The target was an antibiotic biosynthesis monooxygenase from Pseudoroseomonas, possibly a single domain of it.

Target sequence: MLHVIAEFTARPGQEEALRQALEEVLAPTRAEDGCHEYTLLGDAARPGHLILRETWRDDAALDAHFGQPHMKRLIARFDALLAAPPAIHRLRELG

Starting nanobody (VHH), numbered sequentially along the chain: EVQLVESGGGVVQPGGSLRLSCVASRIRSKLKYMAWYRQTPGNQRDWLATINLESSTNYADSVKGRFTVSRDNAKNTVYLQMNSLRPEDTALYYCRDLLRGYWGQGTLVTVSS

Modelled complex:
């Protein structure tokens, strides 16, 4: 199992647009082969700081995910929506 | 295991140019959504430029107009062309695989006044 935390910081004024854009990929991503968890979380202290908590079967499943049409459309919007590049953390379970 | 390798750093006079390269050490690992960062001692890594899967680019204001990120997918390589270099561009330069979360080891650029 590959665990991923992805962090997104919206440009000022783009907080709702970012949330909506991330929400749009939840269902199609959860239907992908090898997706075990894909959960959108909001940072309670920072509006516009959004987190995806993800679990994937392996690296190949995650690579295939980035090639899906819904993800290509999302990534194309990042320049308009995000204040900085996404921060992606690859994680292993320790407990 | 994917490892990113930067190259092309060196010493250059102000106003000079350098081109940095970033490759994956494992030949089957395709570079997808990549960024360049730099770091001076005692400071966090600063984002400079991003290139996505379709070669669309974005730049930090501090380097816009002077630095250009590009890719050659046949060589699985991402480049950072740095022009009009200044002493404040002296730093360790890193590439990062934004989707997989990998960093390279860094390549040193020194701009001597």
């Amino acid at each position: 199992m590959l665990h991923v935390i992805a962090e997104f910081t919206a440009r000022p004024g783009q907080e709702e647009a970012l949330r909506q854009a991330l929400e749009e990929v939840l269902a199609p991503t959860r239907a992908e082969d090898g997706c075990h968890e894909y959960t959108l979380l909001g940072d309670a202290a920072r509006p516009g700081h959004l987190i995806l908590r993800e679990t994937w079967r392996d690296d190949a499943a995650l690579d295939a995910h980035f090639g899906q049409p819904h993800m290509k459309r999302l990534i194309a919007r990042f320049d308009a929506l995000l204040a900085a590049p996404p921060a992606i953390h690859r994680l292993r379970e320790l407990g | 295991e994917v490892q990113l390798v930067e190259s092309g750093g060196g010493v250059v006079q102000p106003g000079g140019s350098l081109r940095l390269s970033c490759v994956a050490s494992r030949i089957r690992s395709k570079l997808k959504y990549m960024a360049w960062y730099r770091q001076t001692p005692g400071n966090q890594r600063d984002w400079l430029a991003t290139i996505n899967l379709e070669s669309s680019t974005n730049y930090a204001d501090s380097v816009k107009g002077r630095f250009t990120v590009s890719r050659d997918n046949a060589k699985n390589t991402v480049y950072l062309q740095m022009n009009s270099l200044r002493p404040e561009d002296t730093a360790l330069y890193y590439c990062r695989d934004l989707l997989r979360g990998y960093w390279g080891q860094g390549t040193l650029v020194t701009v001597s006044s």

All structures and effects on binding described here were computed, and none was measured.

Round 1 made R100→Y and G101→E in CDR3 of the starting nanobody. Taken together, they were predicted to disfavor binding relative to the parent, meaning the best design so far. Binder R100 had formed a salt bridge with D63 on a target helix and a backbone hydrogen bond to R90 on a target strand, while G101 had only grazed target I88 and R90. The variant could not be placed reliably on the target. Tyrosine cannot supply the positive charge that D63 pairs with, and glutamate adds bulk and restricts a backbone that glycine left flexible, so either may have been responsible. Neither change was kept.

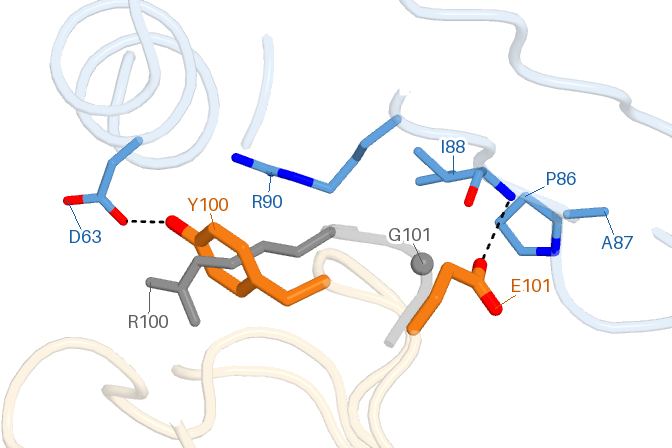
R100→Y and G101→E near target D63, I88 and R90, with old side chains in gray, new ones in orange and target residues in blue. Only one of the repeated predictions is pictured each time, with dashes for its possible hydrogen bonds; the text counts only contacts that most of the models share.

Round 2 paired Y33→F in CDR1 with T50→L in CDR2. In this binder, the pair reduced predicted binding. Binder Y33 had rested against target F78 and P86, and T50 had lain at the edge of target P85. Both changes made the surface more hydrophobic, which might seem to suit these partners, yet no dependable binding mode emerged. The missing hydroxyl at 33 or crowding by the larger leucine could explain this, and the pair was dropped.

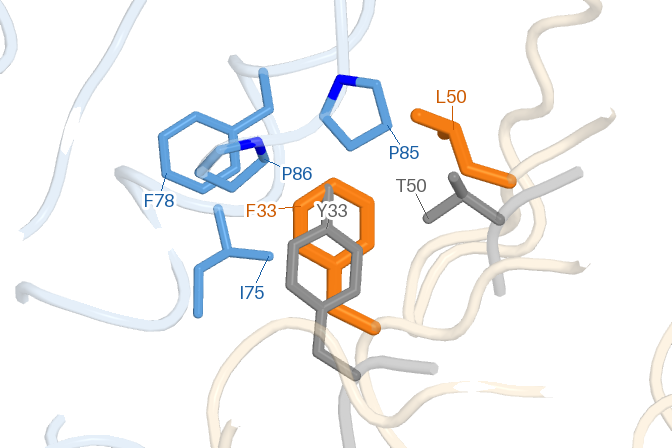
Y33→F and T50→L with target I75, F78, P85 and P86.

Round 3 tried Y33→N. Its computed outcome for engagement of the target was a loss, and the position of the binder again became uncertain. Asparagine is short and polar, and probably could not replace the broad ring that had covered target F78 and P86. Y33 stayed.

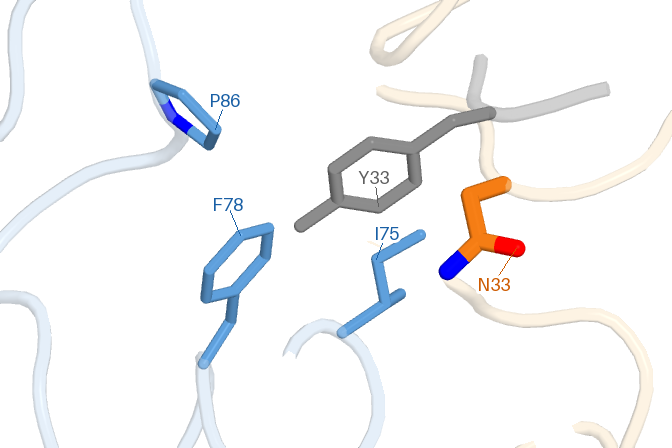
Y33→N with target I75, F78 and P86.

Round 4 made L99→W and Y102→W in CDR3. Predicted binding after these changes was about the same. Binder L99 had leaned on target F66, whereas W99 also reached I75 and I88 and made a backbone hydrogen bond to R90. Binder Y102 had stacked against and hydrogen-bonded to target R90, but W102 found no lasting partner. Elsewhere, framework W47 gained contact with target A84, while binder R96 lost its hydrogen bond to the target I88 backbone and R100 lost its salt bridge with D63. Added hydrophobic contact seems to have roughly offset the lost polar interactions, and the parent was retained.

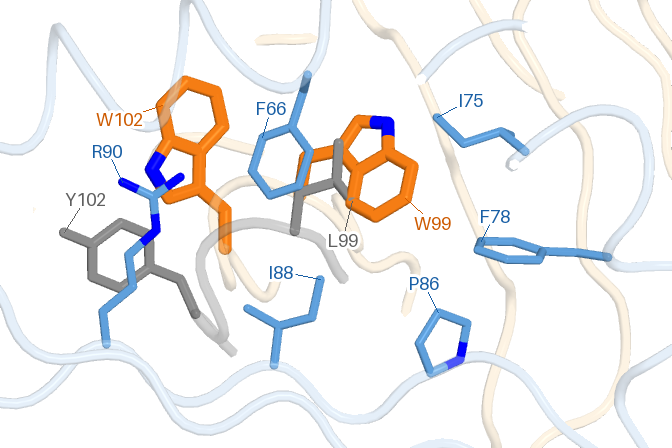
L99→W and Y102→W with target F66, I75, I88 and R90.

Round 5 made S56→I and N58→M in CDR2. Taken together, they appeared in the model to favor binding by a large margin. Binder S56 had only brushed target D79, whereas I56 sat against A76 on the same helix. Binder N58 had contacted just D79, but M58 spread across target F78, D79, L82, A84 and P85. A long, flexible, nonpolar side chain plausibly suits this mostly hydrophobic patch where the helix runs into a loop, although neither change was tested alone.

The binder also shifted on the target. Its K32 gained a salt bridge with target D63, W47 reached A84, and E54 met K72. In exchange, binder Y33 left target F78, L98 left P85, and R96 lost its hydrogen bond to the I88 backbone. Both changes were carried forward in the new parent.

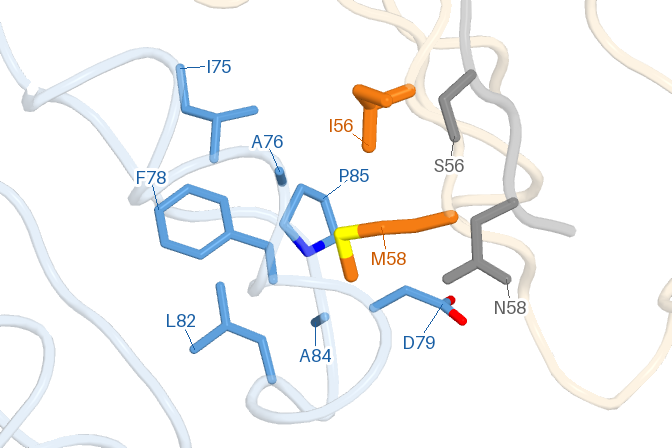
S56→I and N58→M with target A76, F78, D79, L82, A84 and P85.

Round 6 combined Y33→R in CDR1 with R100→Y in CDR3. In this binder, they sharply reduced predicted binding. In the parent, Y33 lay against target P86, and R100 paired with target D63 while sitting near the like charge of R90. The variant had no reliable placement. It put a charge beside a nonpolar surface and removed one from a salt bridge, and either could have outweighed any relief of repulsion from R90. Both were discarded.

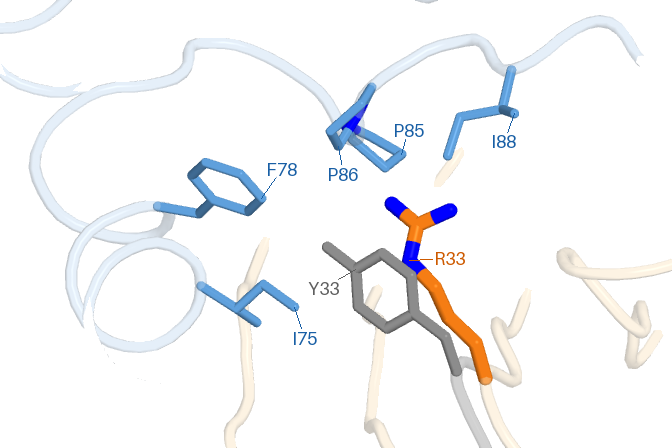
Y33→R with target I75, F78, P85, P86 and I88.

Round 7 tried I56→R in CDR2. The predicted outcome for engagement of the target was a loss. Where isoleucine had rested on target A76, arginine hydrogen-bonded to the A76 backbone and formed a salt bridge with D79. Elsewhere, binder K32 lost its salt bridge with target D63, and framework K64 moved away from the like charge of target R11. The local contacts looked attractive and did not explain the result, though exposed salt bridges often repay little of the cost of ordering and desolvating a long side chain. I56 remained in the parent.

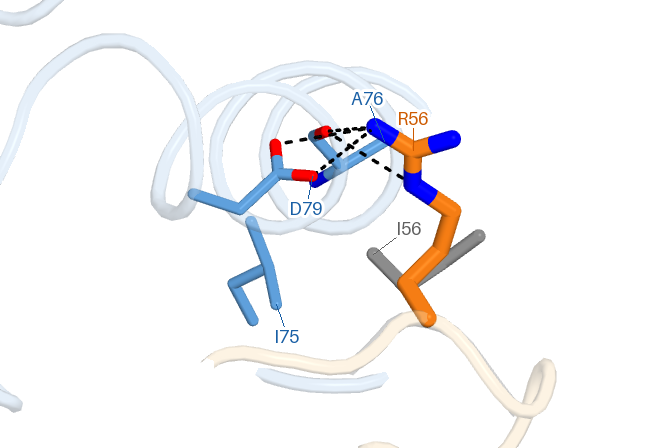
I56→R with target I75, A76 and D79.

Round 8 tried R100→I in CDR3. Binding after this change was predicted to be weaker. Isoleucine gave up the salt bridge with target D63 and made only glancing contact with R90. With no second change to confuse the reading, this suggested that arginine's reach and pairing with D63 were worth more than its repulsion from R90 cost. R100 was kept.

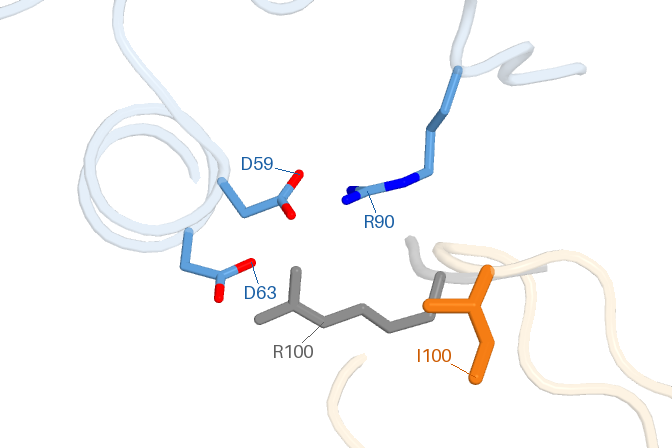
R100→I with target D59, D63 and R90.

Round 9 made S29→Y in CDR1 and I56→D in CDR2. Taken together, they appeared to favor binding in the prediction. Neither serine nor tyrosine at binder position 29 held a contact with the target, and D56 lay against target A76 as isoleucine had. Binder Y33 gained contact with target I75, while K32 lost its salt bridge with D63. These contacts did not clearly account for the gain or assign it to either change, but they indicated that position 56 need not be hydrophobic. Both changes entered the parent.

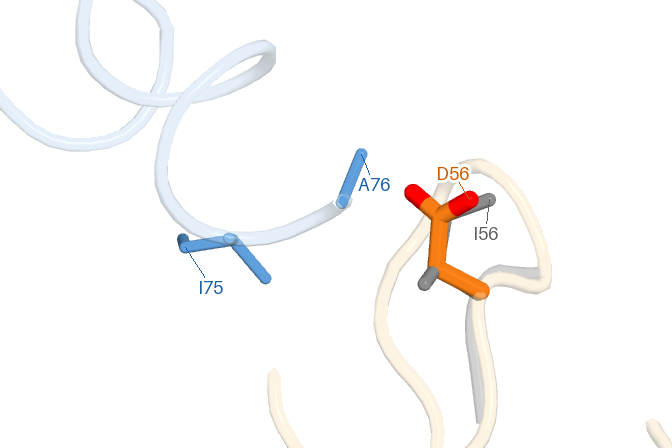
I56→D with target I75 and A76.

Round 10 tried K32→P in CDR1. In this binder, it greatly reduced predicted binding. Binder K32 by now only skimmed target D63, and proline had no persistent contact. Neighboring Y33 regained target F78, while M58 lost L82. So light a contact at 32 seemed too little to explain the drop. Proline restricts the backbone and removes its amide hydrogen, so it may have distorted CDR1, besides removing a positive charge near D63. It was not kept.

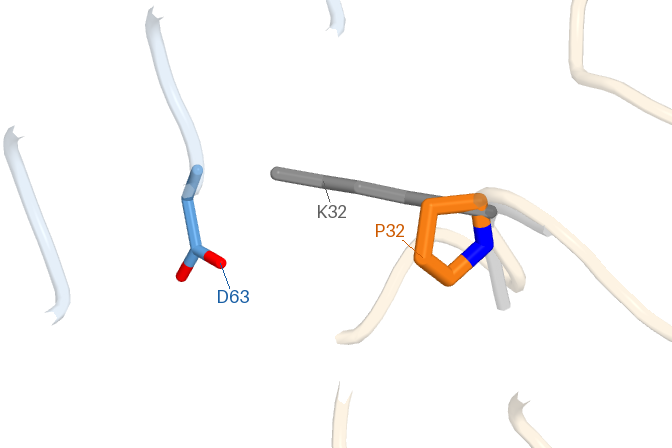
K32→P with target D63.

Round 11 tried L99→D in CDR3. The modelled outcome for engagement of the target was a large loss. Binder L99 had lain against target F66 and hydrogen-bonded to R90 through its backbone, and with aspartate the model found no convincing arrangement of the complex. Burying a carboxylate against an aromatic ring is likely to be costly. Together with the tolerance of tryptophan in round 4, this pointed to a need for a sizable hydrophobic side chain, and L99 stayed.

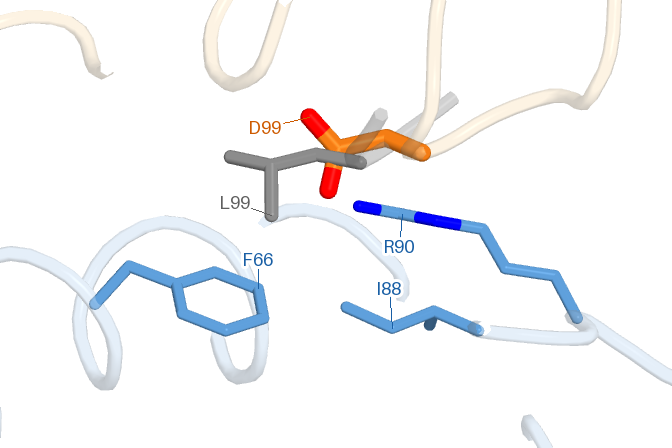
L99→D with target F66, I88 and R90.

Round 12 paired K30→D with K32→P in CDR1. Predicted binding after these changes was much weaker. Binder position 30 had no settled contact as either lysine or aspartate, and P32 again lacked the lysine's faint contact with target D63. Proline alone had already produced a large drop, so little could be learned about D30 except that it offered no rescue. The parent was unchanged.

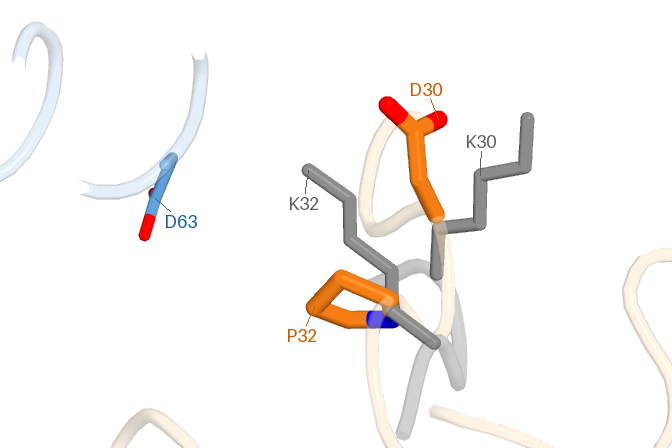
K30→D and K32→P with target D63.

Round 13 combined K32→P in CDR1 with T57→P in CDR2. Taken together, they were computed to disfavor binding. This time P32 reached target F66, while binder position 57 stayed at the fringe of target D79. Binder Y33 gained contact with target F78, T50 settled against P85, and Y59 made a backbone hydrogen bond to D79, but L99 lost its backbone hydrogen bond to R90. The new contacts may have softened the penalty seen with P32 alone, but both prolines were left out.

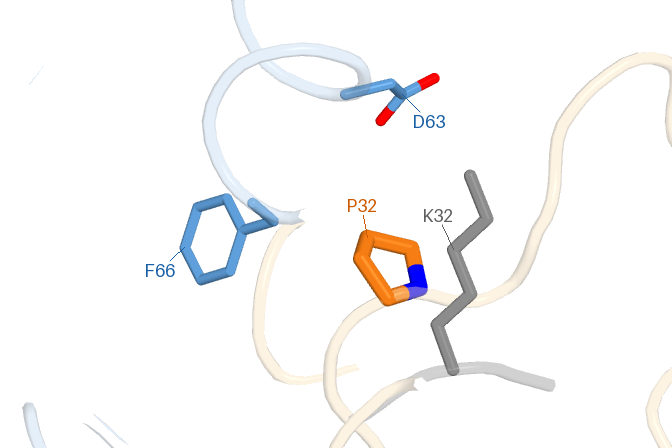
K32→P with target D63 and F66.

Round 14 made R28→T in CDR1 and T57→P in CDR2. In this binder, they strongly reduced predicted binding. Position 28 had no stable contact before or after, and P57 lost the threonine's marginal contact with target D79. Binder Y33 also came away from target I75, D56 from A76, and M58 from L82. Proline between D56 and M58 may have disturbed both neighbors, although those losses were not seen in round 13 and R28→T could have contributed. Neither was adopted.

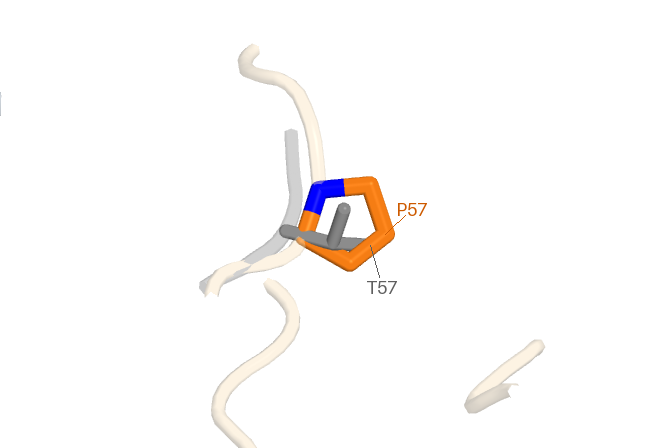
T57→P, with the old binder laid onto the new pose and no target residue close enough to be drawn.

Round 15 made N52→S and D56→S in CDR2. The predicted outcome for engagement of the target was essentially no change. Binder N52 had pressed against target I75, and S52 only just reached it. Likewise, S56 merely grazed target I75 and A76, where D56 had sat against A76. Either both contacts mattered little or the changes had opposing effects, and the parent was retained.

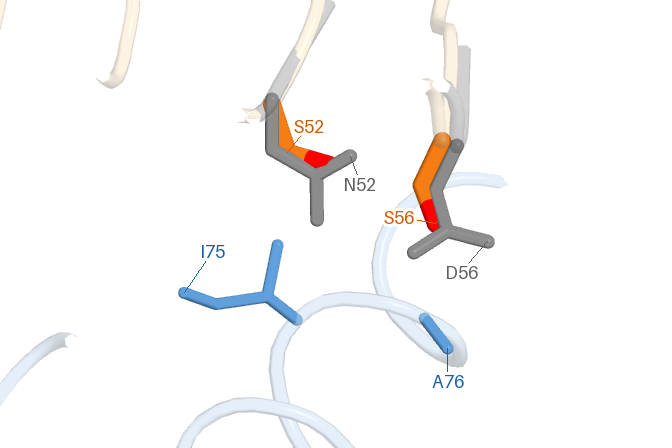
N52→S and D56→S with target I75 and A76.

Round 16 tried N52→S alone. Binding after this change was predicted to be stronger. Serine again had only light contact with target I75, so added contact did not explain the gain. Withdrawing a polar amide from a hydrophobic side chain may have eased crowding or a desolvation cost. Comparison with round 15 also suggested that, alongside S52, aspartate served better than serine at 56. The change was kept.

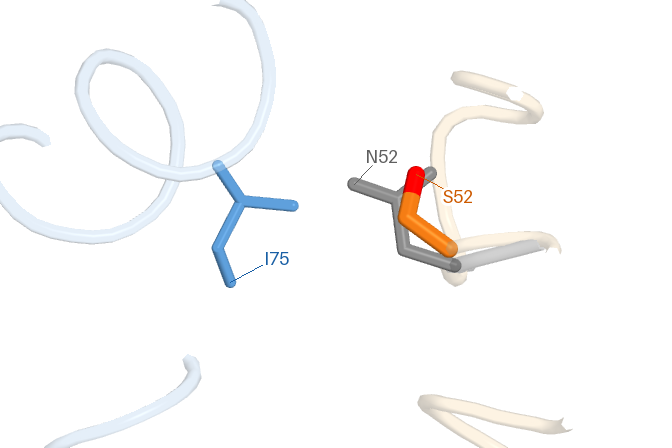
N52→S with target I75.

The round 16 design was the best overall, carrying S29→Y, N52→S, S56→D and N58→M. Its interface was modelled with confidence, and its predicted binding was far better than that of the starting nanobody.

Final sequence: EVQLVESGGGVVQPGGSLRLSCVASRIRYKLKYMAWYRQTPGNQRDWLATISLESDTMYADSVKGRFTVSRDNAKNTVYLQMNSLRPEDTALYYCRDLLRGYWGQGTLVTVSS

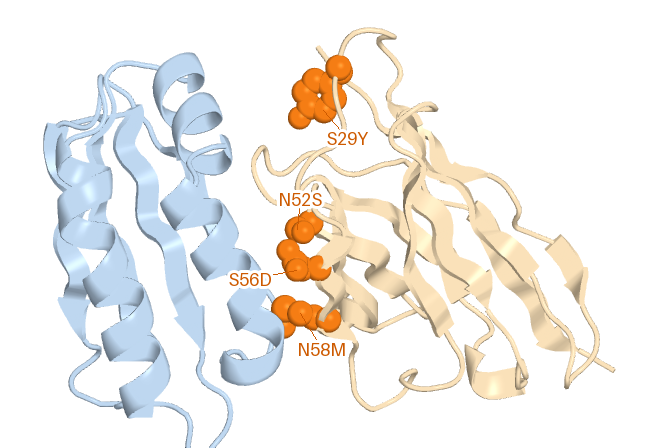
The final complex, with the target in pale blue, the binder in pale orange and the side chains that differ from the start as orange spheres.

Overall, the predictions favored nonpolar coverage of the target's helical face and adjoining loop. Binder M58, part of the largest gain, supplied a flexible hydrophobic side chain against target F78, D79, L82 and A84. Binder Y33 laid an aromatic ring against target I75 and P86, and framework W47 covered A84 and P85. Position 99 called for a sizable hydrophobic residue against target F66, with its backbone bonded to R90. Around this core, the predictions favored arginine at binder 100, paired with target D63 and lying against D59 and R90, a small serine at 52 beside target I75, and aspartate at 56 against A76. Binder E54 added a salt bridge with target K72, though it was never varied, and the contribution of Y29 remained unresolved.

The predictions argued against aspartate at 99, arginine at 56, proline at 32, and replacing Y33 or R100. Proline at 57 also appeared only in losing designs, always with another change. An extra salt bridge or closer contact did not by itself ensure better predicted binding.